The binder covers a surface of a Clostridiaceae PqqD family protein where β-strands meet helices. Aliphatic and aromatic side chains sit there beside exposed strand backbone, with several lysines and arginines nearby. The binder is a 64-residue miniprotein that starts out touching this surface mainly through its first and fifth helices.

Target sequence: MFNNSKKQENFLLYIPVKNHKTFEEKNNRVYLIFHHDKLAERIARKLFKKPAITDIELDELGSEVWRLIDGNKNILQIIEKMKEKFGQKCEPINERLILFIRYLNKRNWINFKKSI

Starting binder: PSEEEVEEALEEAVEILQFKALQDEKLREEYPDTEEFKNFSPEEILEILKKFAPSAYEYYKEYL

Predicted structure:
Amino acid sequence: MFNNSKKQENFLLYIPVKNHKTFEEKNNRVYLIFHHDKLAERIARKLFKKPAITDIELDELGSEVWRLIDGNKNILQIIEKMKEKFGQKCEPINERLILFIRYLNKRNWINFKKSI
Amino acid sequence: PSEEEVEEALEEAVEILQFKALQDEKLREEYPDTEEFKNFSPEEILEILKKFAPSAYEYYKEYL
Repeated sequence: MFNNSKKQENFLLYIPVKNHKTFEEKNNRVYLIFHHDKLAERIARKLFKKPAITDIELDELGSEVWRLIDGNKNILQIIEKMKEKFGQKCEPINERLILFIRYLNKRNWINFKKSI
Repeated sequence: PSEEEVEEALEEAVEILQFKALQDEKLREEYPDTEEFKNFSPEEILEILKKFAPSAYEYYKEYL
């Protein structure tokens, strides 16, 4: 039975690309926009409130990953740039970055290009 | 809110904290095993949100 290591190696060659209109940048930090549409529809009918949007502040590491997502670097290249800038502070980078990027994709903050 | 709505809100809040923990050093230091968030009570999750994700806290405090 194959393990996740082979799938992780292939995933590292994916090139993430940002989707439109899903972030703000302030004070050298990135804020991702989280839409609560599913819960907001149910609750807004009952409460007549408007807050269906949360922002999620990325810290220094997460903000730099977001900036490195430029449609020109695969995930391995992003890992290498993070190691160059942050050294031990970002470890264990491989596992953390893979999960981070998968969550970004789950929420449609990013998509992927095919590798050429 | 219904029991289903509370459960959905809790799952969503847990996912936000797990995501923040991937890059938030203080959150990771305090909670090194973020799978444990799935076992926390709503009150415990709200306390963590208040400290580490205050925008989310303001939203979820109405539901949890």

All structures here, and all gains and losses in binding, are computed estimates rather than measurements. Each round makes a mutation in the baseline, the best binder so far.

## Round 1: p.Phe19Ser

Predicted binding with p.Phe19Ser worsens greatly. In the baseline, Phe19 on helix 1 nestles among the target's Leu32, Ile56, Leu58, Phe100, Tyr103, Leu104 and Trp109. The mutant has no reliable placement, probably because a small, polar serine cannot fill this hydrophobic pocket.

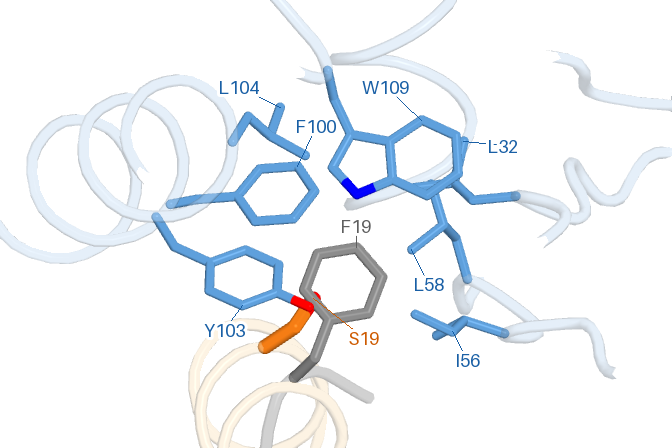
p.Phe19Ser, with the old side chain in gray, the new one in orange and target residues, including Leu32, Phe100 and Tyr103, in blue. Throughout, dashed lines are the polar contacts of just the one model drawn; the text goes by what most predictions agree on, which may be fewer bonds.

## Round 2: p.Lys20Arg

With p.Lys20Arg in place, binding is predicted to be weaker than for the baseline. Lys20 on helix 1 lies against target Ile56 and hydrogen-bonds to the backbone of target Glu57. Arginine keeps the charge but leaves the binding mode uncertain, suggesting that charge alone is not enough here.

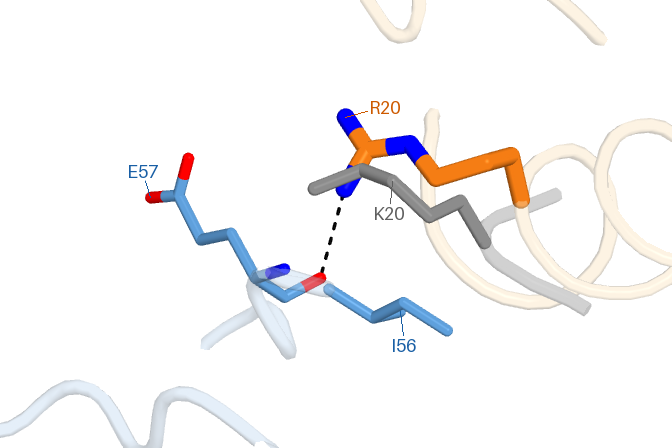
p.Lys20Arg beside target Ile56 and Glu57.

## Round 3: p.Glu12Asn

Compared with the baseline, p.Glu12Asn produces looser predicted binding. Glu12 on helix 1 rests on target Phe34 and hydrogen-bonds to target His36. The shorter, neutral asparagine may fail to reach them, though the modelled complex is too uncertain to tell.

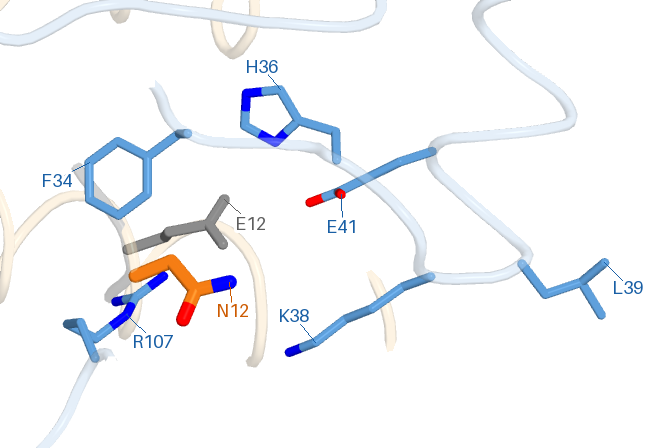
p.Glu12Asn near target Phe34, His36 and Leu39.

## Round 4: p.Glu15Met

Modelled binding with p.Glu15Met worsens sharply. Glu15 on helix 1 touches target Tyr103 and forms salt bridges with target Lys106 and Arg107. Methionine cannot pair with these charges, which may be why no dependable complex emerges.

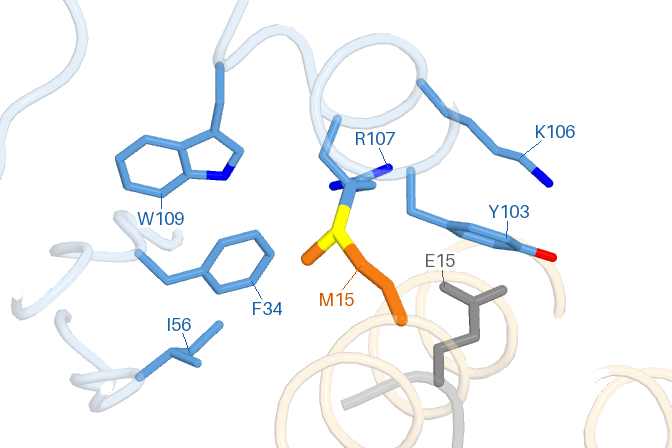
p.Glu15Met with target Tyr103, Lys106 and Arg107.

## Round 5: p.Tyr59Met

With p.Tyr59Met in place, computed binding is weaker than for the baseline. Tyr59 on helix 5 sits against the target's His36, Leu39, Pro51 and Ala52. The mutant's contacts are unresolved, but a flexible chain is plausibly a poor substitute for a flat ring.

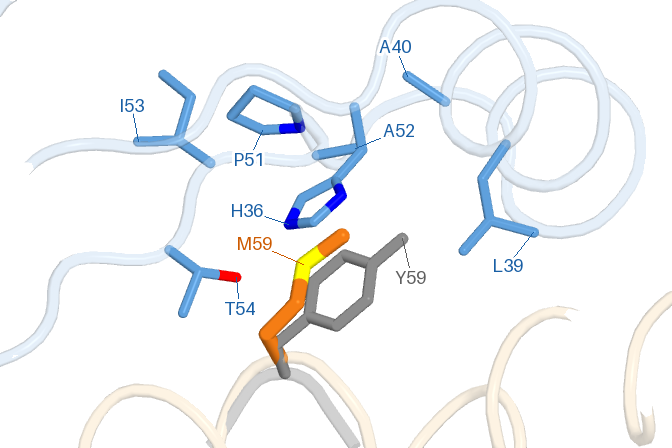
p.Tyr59Met among target His36, Leu39, Pro51 and Ala52.

## Round 6: p.Tyr59Val

Relative to the baseline, p.Tyr59Val gives looser predicted binding. Valine is hydrophobic but short and branched, and probably cannot span the patch from target His36 to Ala52 as tyrosine does. The binder's position becomes unclear.

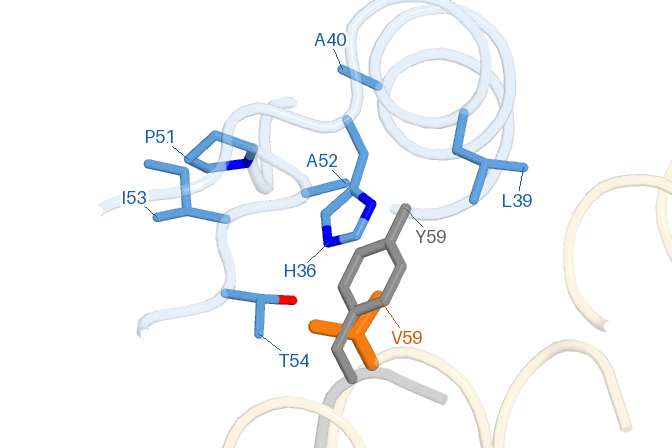
p.Tyr59Val near target His36, Leu39 and Ala52.

## Round 7: p.Tyr59Glu

Binding with p.Tyr59Glu is predicted to worsen greatly. No trustworthy arrangement is found. Besides removing the ring, glutamate would bring a charge next to target Leu39 and Pro51, which may explain why it fares worse than the nonpolar replacements.

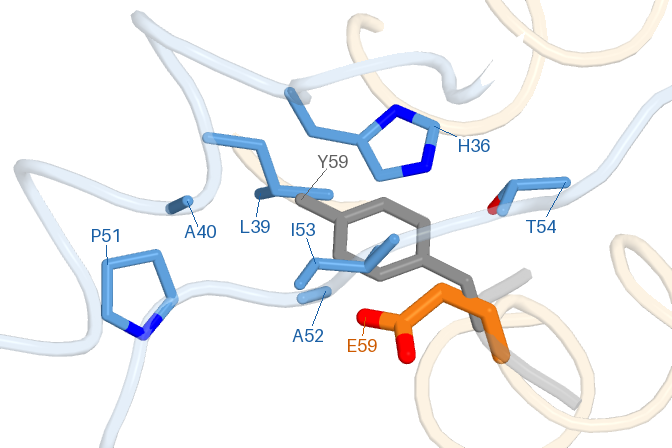
p.Tyr59Glu beside target His36, Leu39 and Pro51.

## Round 8: p.Tyr60Gln

With p.Tyr60Gln in place, expected binding is weaker than for the baseline. Tyr60 on helix 5 both leans on target His36 and hydrogen-bonds to it. Glutamine can make hydrogen bonds but has no aromatic face, a possible reason why this mutant cannot be placed with certainty.

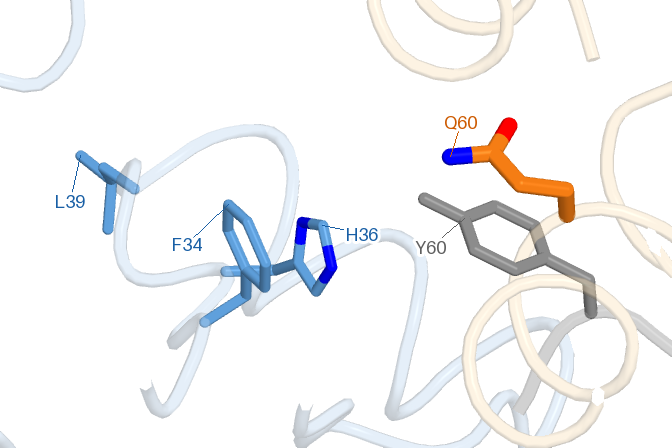
p.Tyr60Gln with target Phe34, His36 and Leu39.

## Round 9: p.Tyr59Phe

Compared with the baseline, p.Tyr59Phe produces tighter predicted binding and is carried forward. The ring stays against the target's His36, Leu39 and Ala52, and trades Pro51 for Thr54. Elsewhere, binder Gln23 gains a hydrogen bond to the backbone of target Gly62, and binder Glu62 a salt bridge with target Lys50. Taken with the methionine, valine and glutamate results, this suggests that the site suits an aromatic ring and has no need of the hydroxyl.

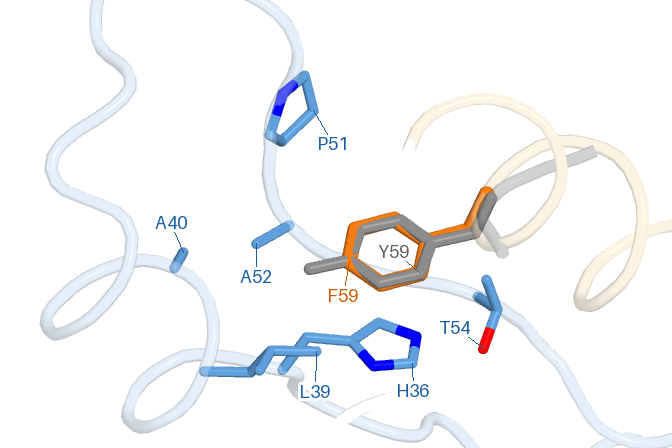
p.Tyr59Phe among target His36, Leu39, Ala52 and Thr54.

## Round 10: p.Pro1Ile

Computed binding with p.Pro1Ile worsens. The binder's N-terminal proline has no lasting contact, whereas isoleucine reaches target Ile43. However, the hydrogen bond from binder Gln23 to target Gly62 disappears, so the added contact may come at the expense of fit elsewhere.

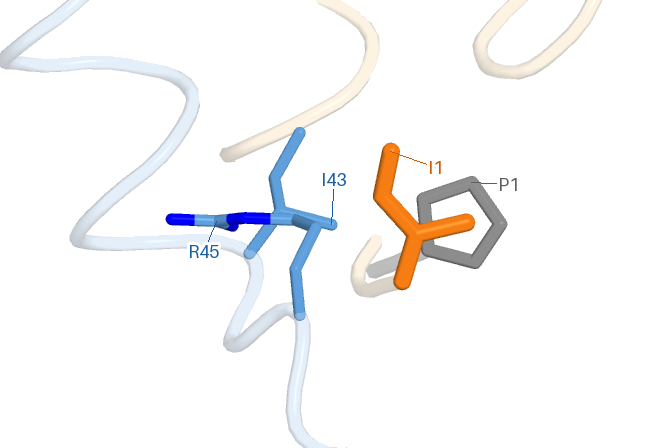
p.Pro1Ile near target Ile43 and Arg45.

## Round 11: p.Leu22Tyr

With p.Leu22Tyr in place, predicted binding is far weaker than for the baseline. Leu22 on helix 1 fits against target Leu99 and Phe100, while its backbone hydrogen-bonds to target Arg96. Tyrosine may be too bulky for this spot, although there is no reliable structure to confirm it.

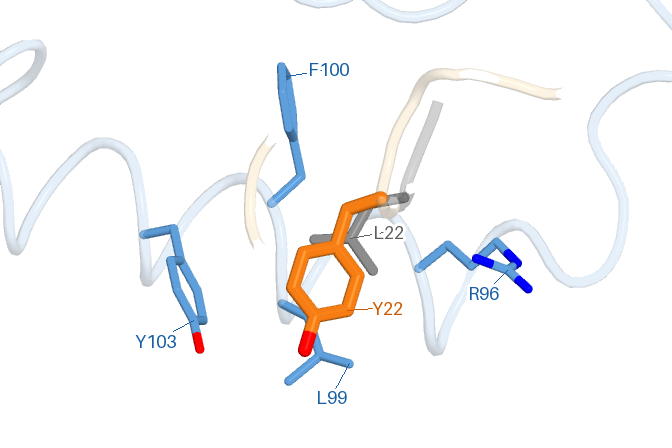
p.Leu22Tyr beside target Arg96, Leu99 and Phe100.

## Round 12: p.Lys20Tyr

Against the baseline, p.Lys20Tyr yields looser modelled binding. Tyrosine preserves the contact with target Ile56 and the bond to the backbone of target Glu57, and also lies against Glu57. Binder Glu15 gains a salt bridge with target Arg107, but the contacts with target Gly62, Thr54 and Lys50 acquired in round 9 vanish. Those losses may outweigh the gains.

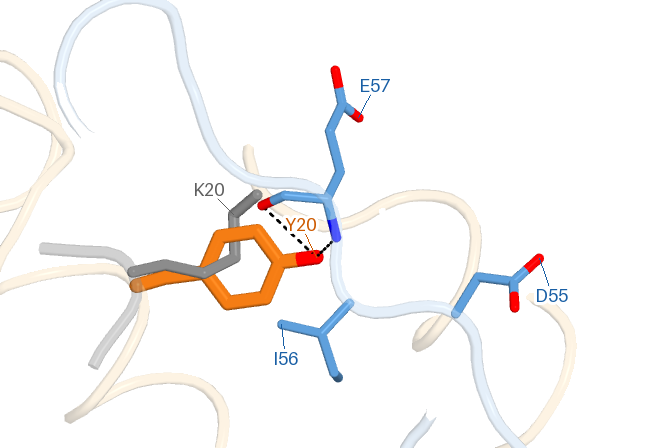
p.Lys20Tyr alongside target Asp55, Ile56 and Glu57.

## Round 13: p.Gln23Val

Predicted binding with p.Gln23Val worsens steeply. Gln23, at the end of helix 1, contacts the target's Leu58, Asp59, Gly62 and Phe100, hydrogen-bonding to the backbone of Asp59 and Gly62. Valine's side chain cannot make those bonds and is probably too short to compensate through packing. The mutant has no well-defined docking position.

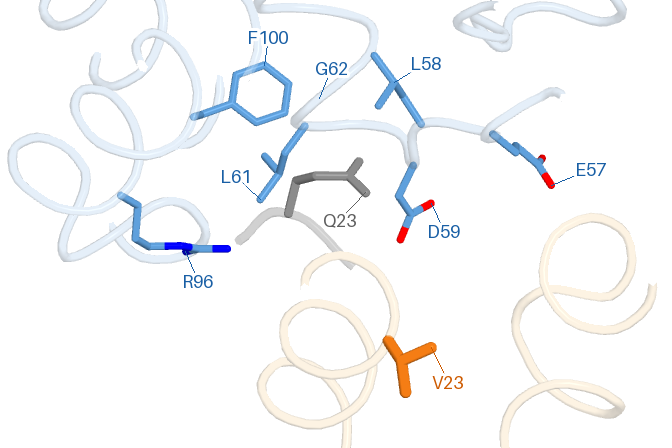
p.Gln23Val laid onto the earlier design's pose, with target Leu58, Asp59, Gly62 and Phe100.

## Round 14: p.Glu25Leu

With p.Glu25Leu in place, binding is expected to be much weaker than for the baseline. Glu25 on helix 2 touches target Leu61, and the mutant cannot be positioned reliably. That contact does not explain so large a drop, though losing a negative charge near target Lys89 and Arg96 may contribute.

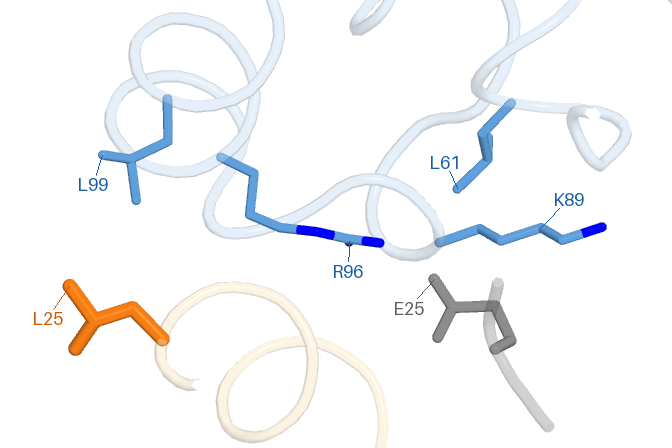
p.Glu25Leu laid onto the earlier design's pose, with target Leu61, Lys89 and Arg96.

## Round 15: p.Gln23Phe

Compared with the baseline, p.Gln23Phe produces tighter computed binding and is kept. Phenylalanine gives up glutamine's hydrogen bonds but settles among the target's Leu61, Gly62, Val65, Ile93, Arg96 and Phe100. The backbone of binder Asp24 now bonds to target Asp59 and their like charges are no longer close, while binder Lys20 leaves target Ile56. The ring appears to reach a hydrophobic recess between target helices that valine is too short to fill.

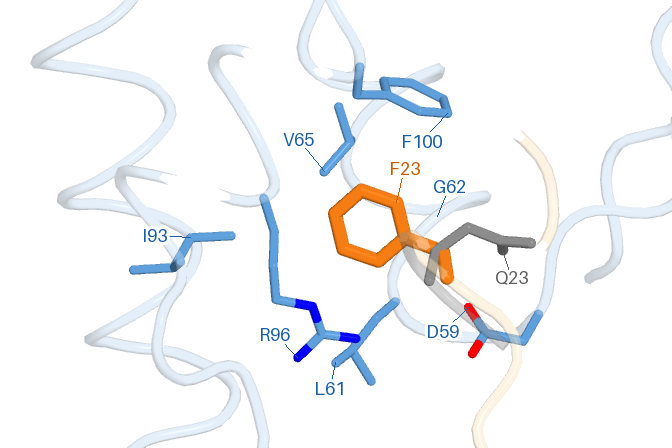
p.Gln23Phe among target Leu61, Val65, Ile93 and Phe100.

## Round 16: p.Phe19Trp

Modelled binding with p.Phe19Trp worsens greatly. Tryptophan retains the target's Leu32, Ile56, Tyr103 and Leu104 and adds Trp109, but loses Leu58 and Phe100. Since serine also fares badly, the pocket seems to select for phenylalanine's particular size and shape.

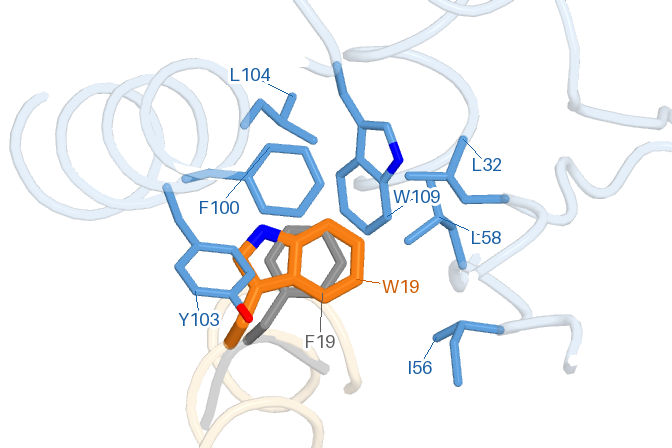
p.Phe19Trp with target Leu58, Phe100, Tyr103 and Trp109.

## Round 17: p.Tyr63Met

With p.Tyr63Met in place, predicted binding is stronger than for the baseline, and the mutation is retained. Both residues at this helix 5 position touch target Ile43, so the local contact does not explain the gain. Elsewhere, binder Lys20 regains target Ile56 and binder Phe23 reaches target Leu97, although binder Asp24 loses its bond to target Asp59 and their charges draw close again. Flexible methionine may let the binder seat slightly differently.

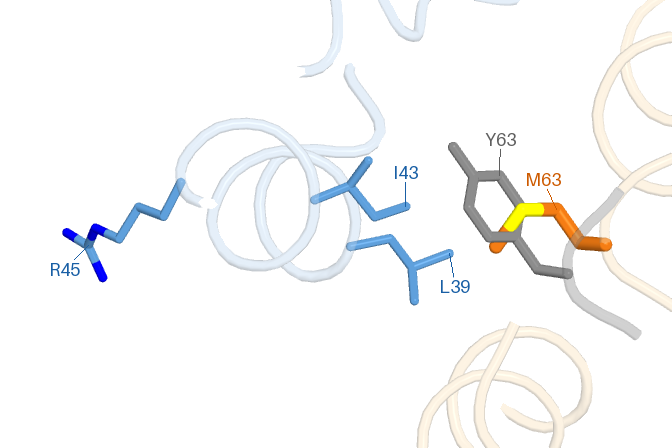
p.Tyr63Met near target Leu39, Ile43 and Arg45.

## Round 18: p.Glu12Asp

Relative to the baseline, p.Glu12Asp gives looser predicted binding. Glutamate contacts target Phe34 and Leu39 and hydrogen-bonds to target His36, whereas aspartate only grazes target Lys38. Binder Glu5 gains a salt bridge with target Arg42, but the contact changes of round 17 are reversed. Aspartate and asparagine are both a methylene shorter than glutamate, so reach probably matters here.

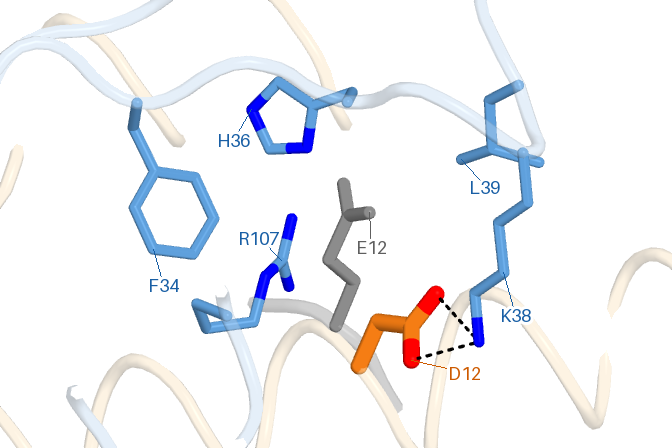
p.Glu12Asp beside target Phe34, His36, Lys38 and Leu39.

## The resulting design

The best design overall carries p.Gln23Phe/p.Tyr59Phe/p.Tyr63Met. It is predicted to bind far better than the starting binder, and its interface is modelled with confidence.

Final binder: PSEEEVEEALEEAVEILQFKALFDEKLREEYPDTEEFKNFSPEEILEILKKFAPSAYEFYKEML

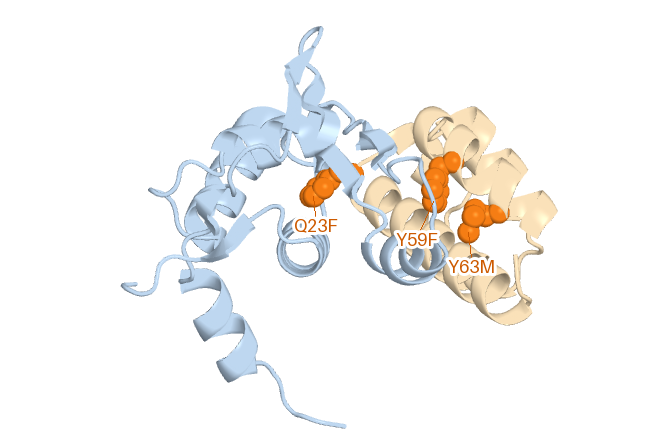
The whole final complex, with the target in pale blue, the binder in pale orange and the side chains that differ from the start as orange spheres.

## What this target wants

The predictions favor a hydrophobic core on binder helix 1: phenylalanine at 19 for the pocket around target Leu58 and Tyr103, leucine at 22 against target Leu99, and phenylalanine at 23 reaching toward target Val65 and Ile93. Around that core, they favor keeping the binder's charged residues: Glu12 to reach target His36, Glu15 to pair with target Lys106, Lys20 for the backbone of target Glu57, and Glu25, which pairs with target Arg96 in the final model. On helix 5, they prefer phenylalanine at 59 and tyrosine at 60 beside target His36, with methionine at 63 against target Ile43.

The same predictions advise against shortening binder Glu12, making Glu15 or Glu25 hydrophobic, putting small residues at 19 or 23, and removing the rings at 59 or 60. Added bulk needs a place to go: a ring is favored at 23, but the larger residues tried at 1, 19, 20 and 22 all weaken predicted binding.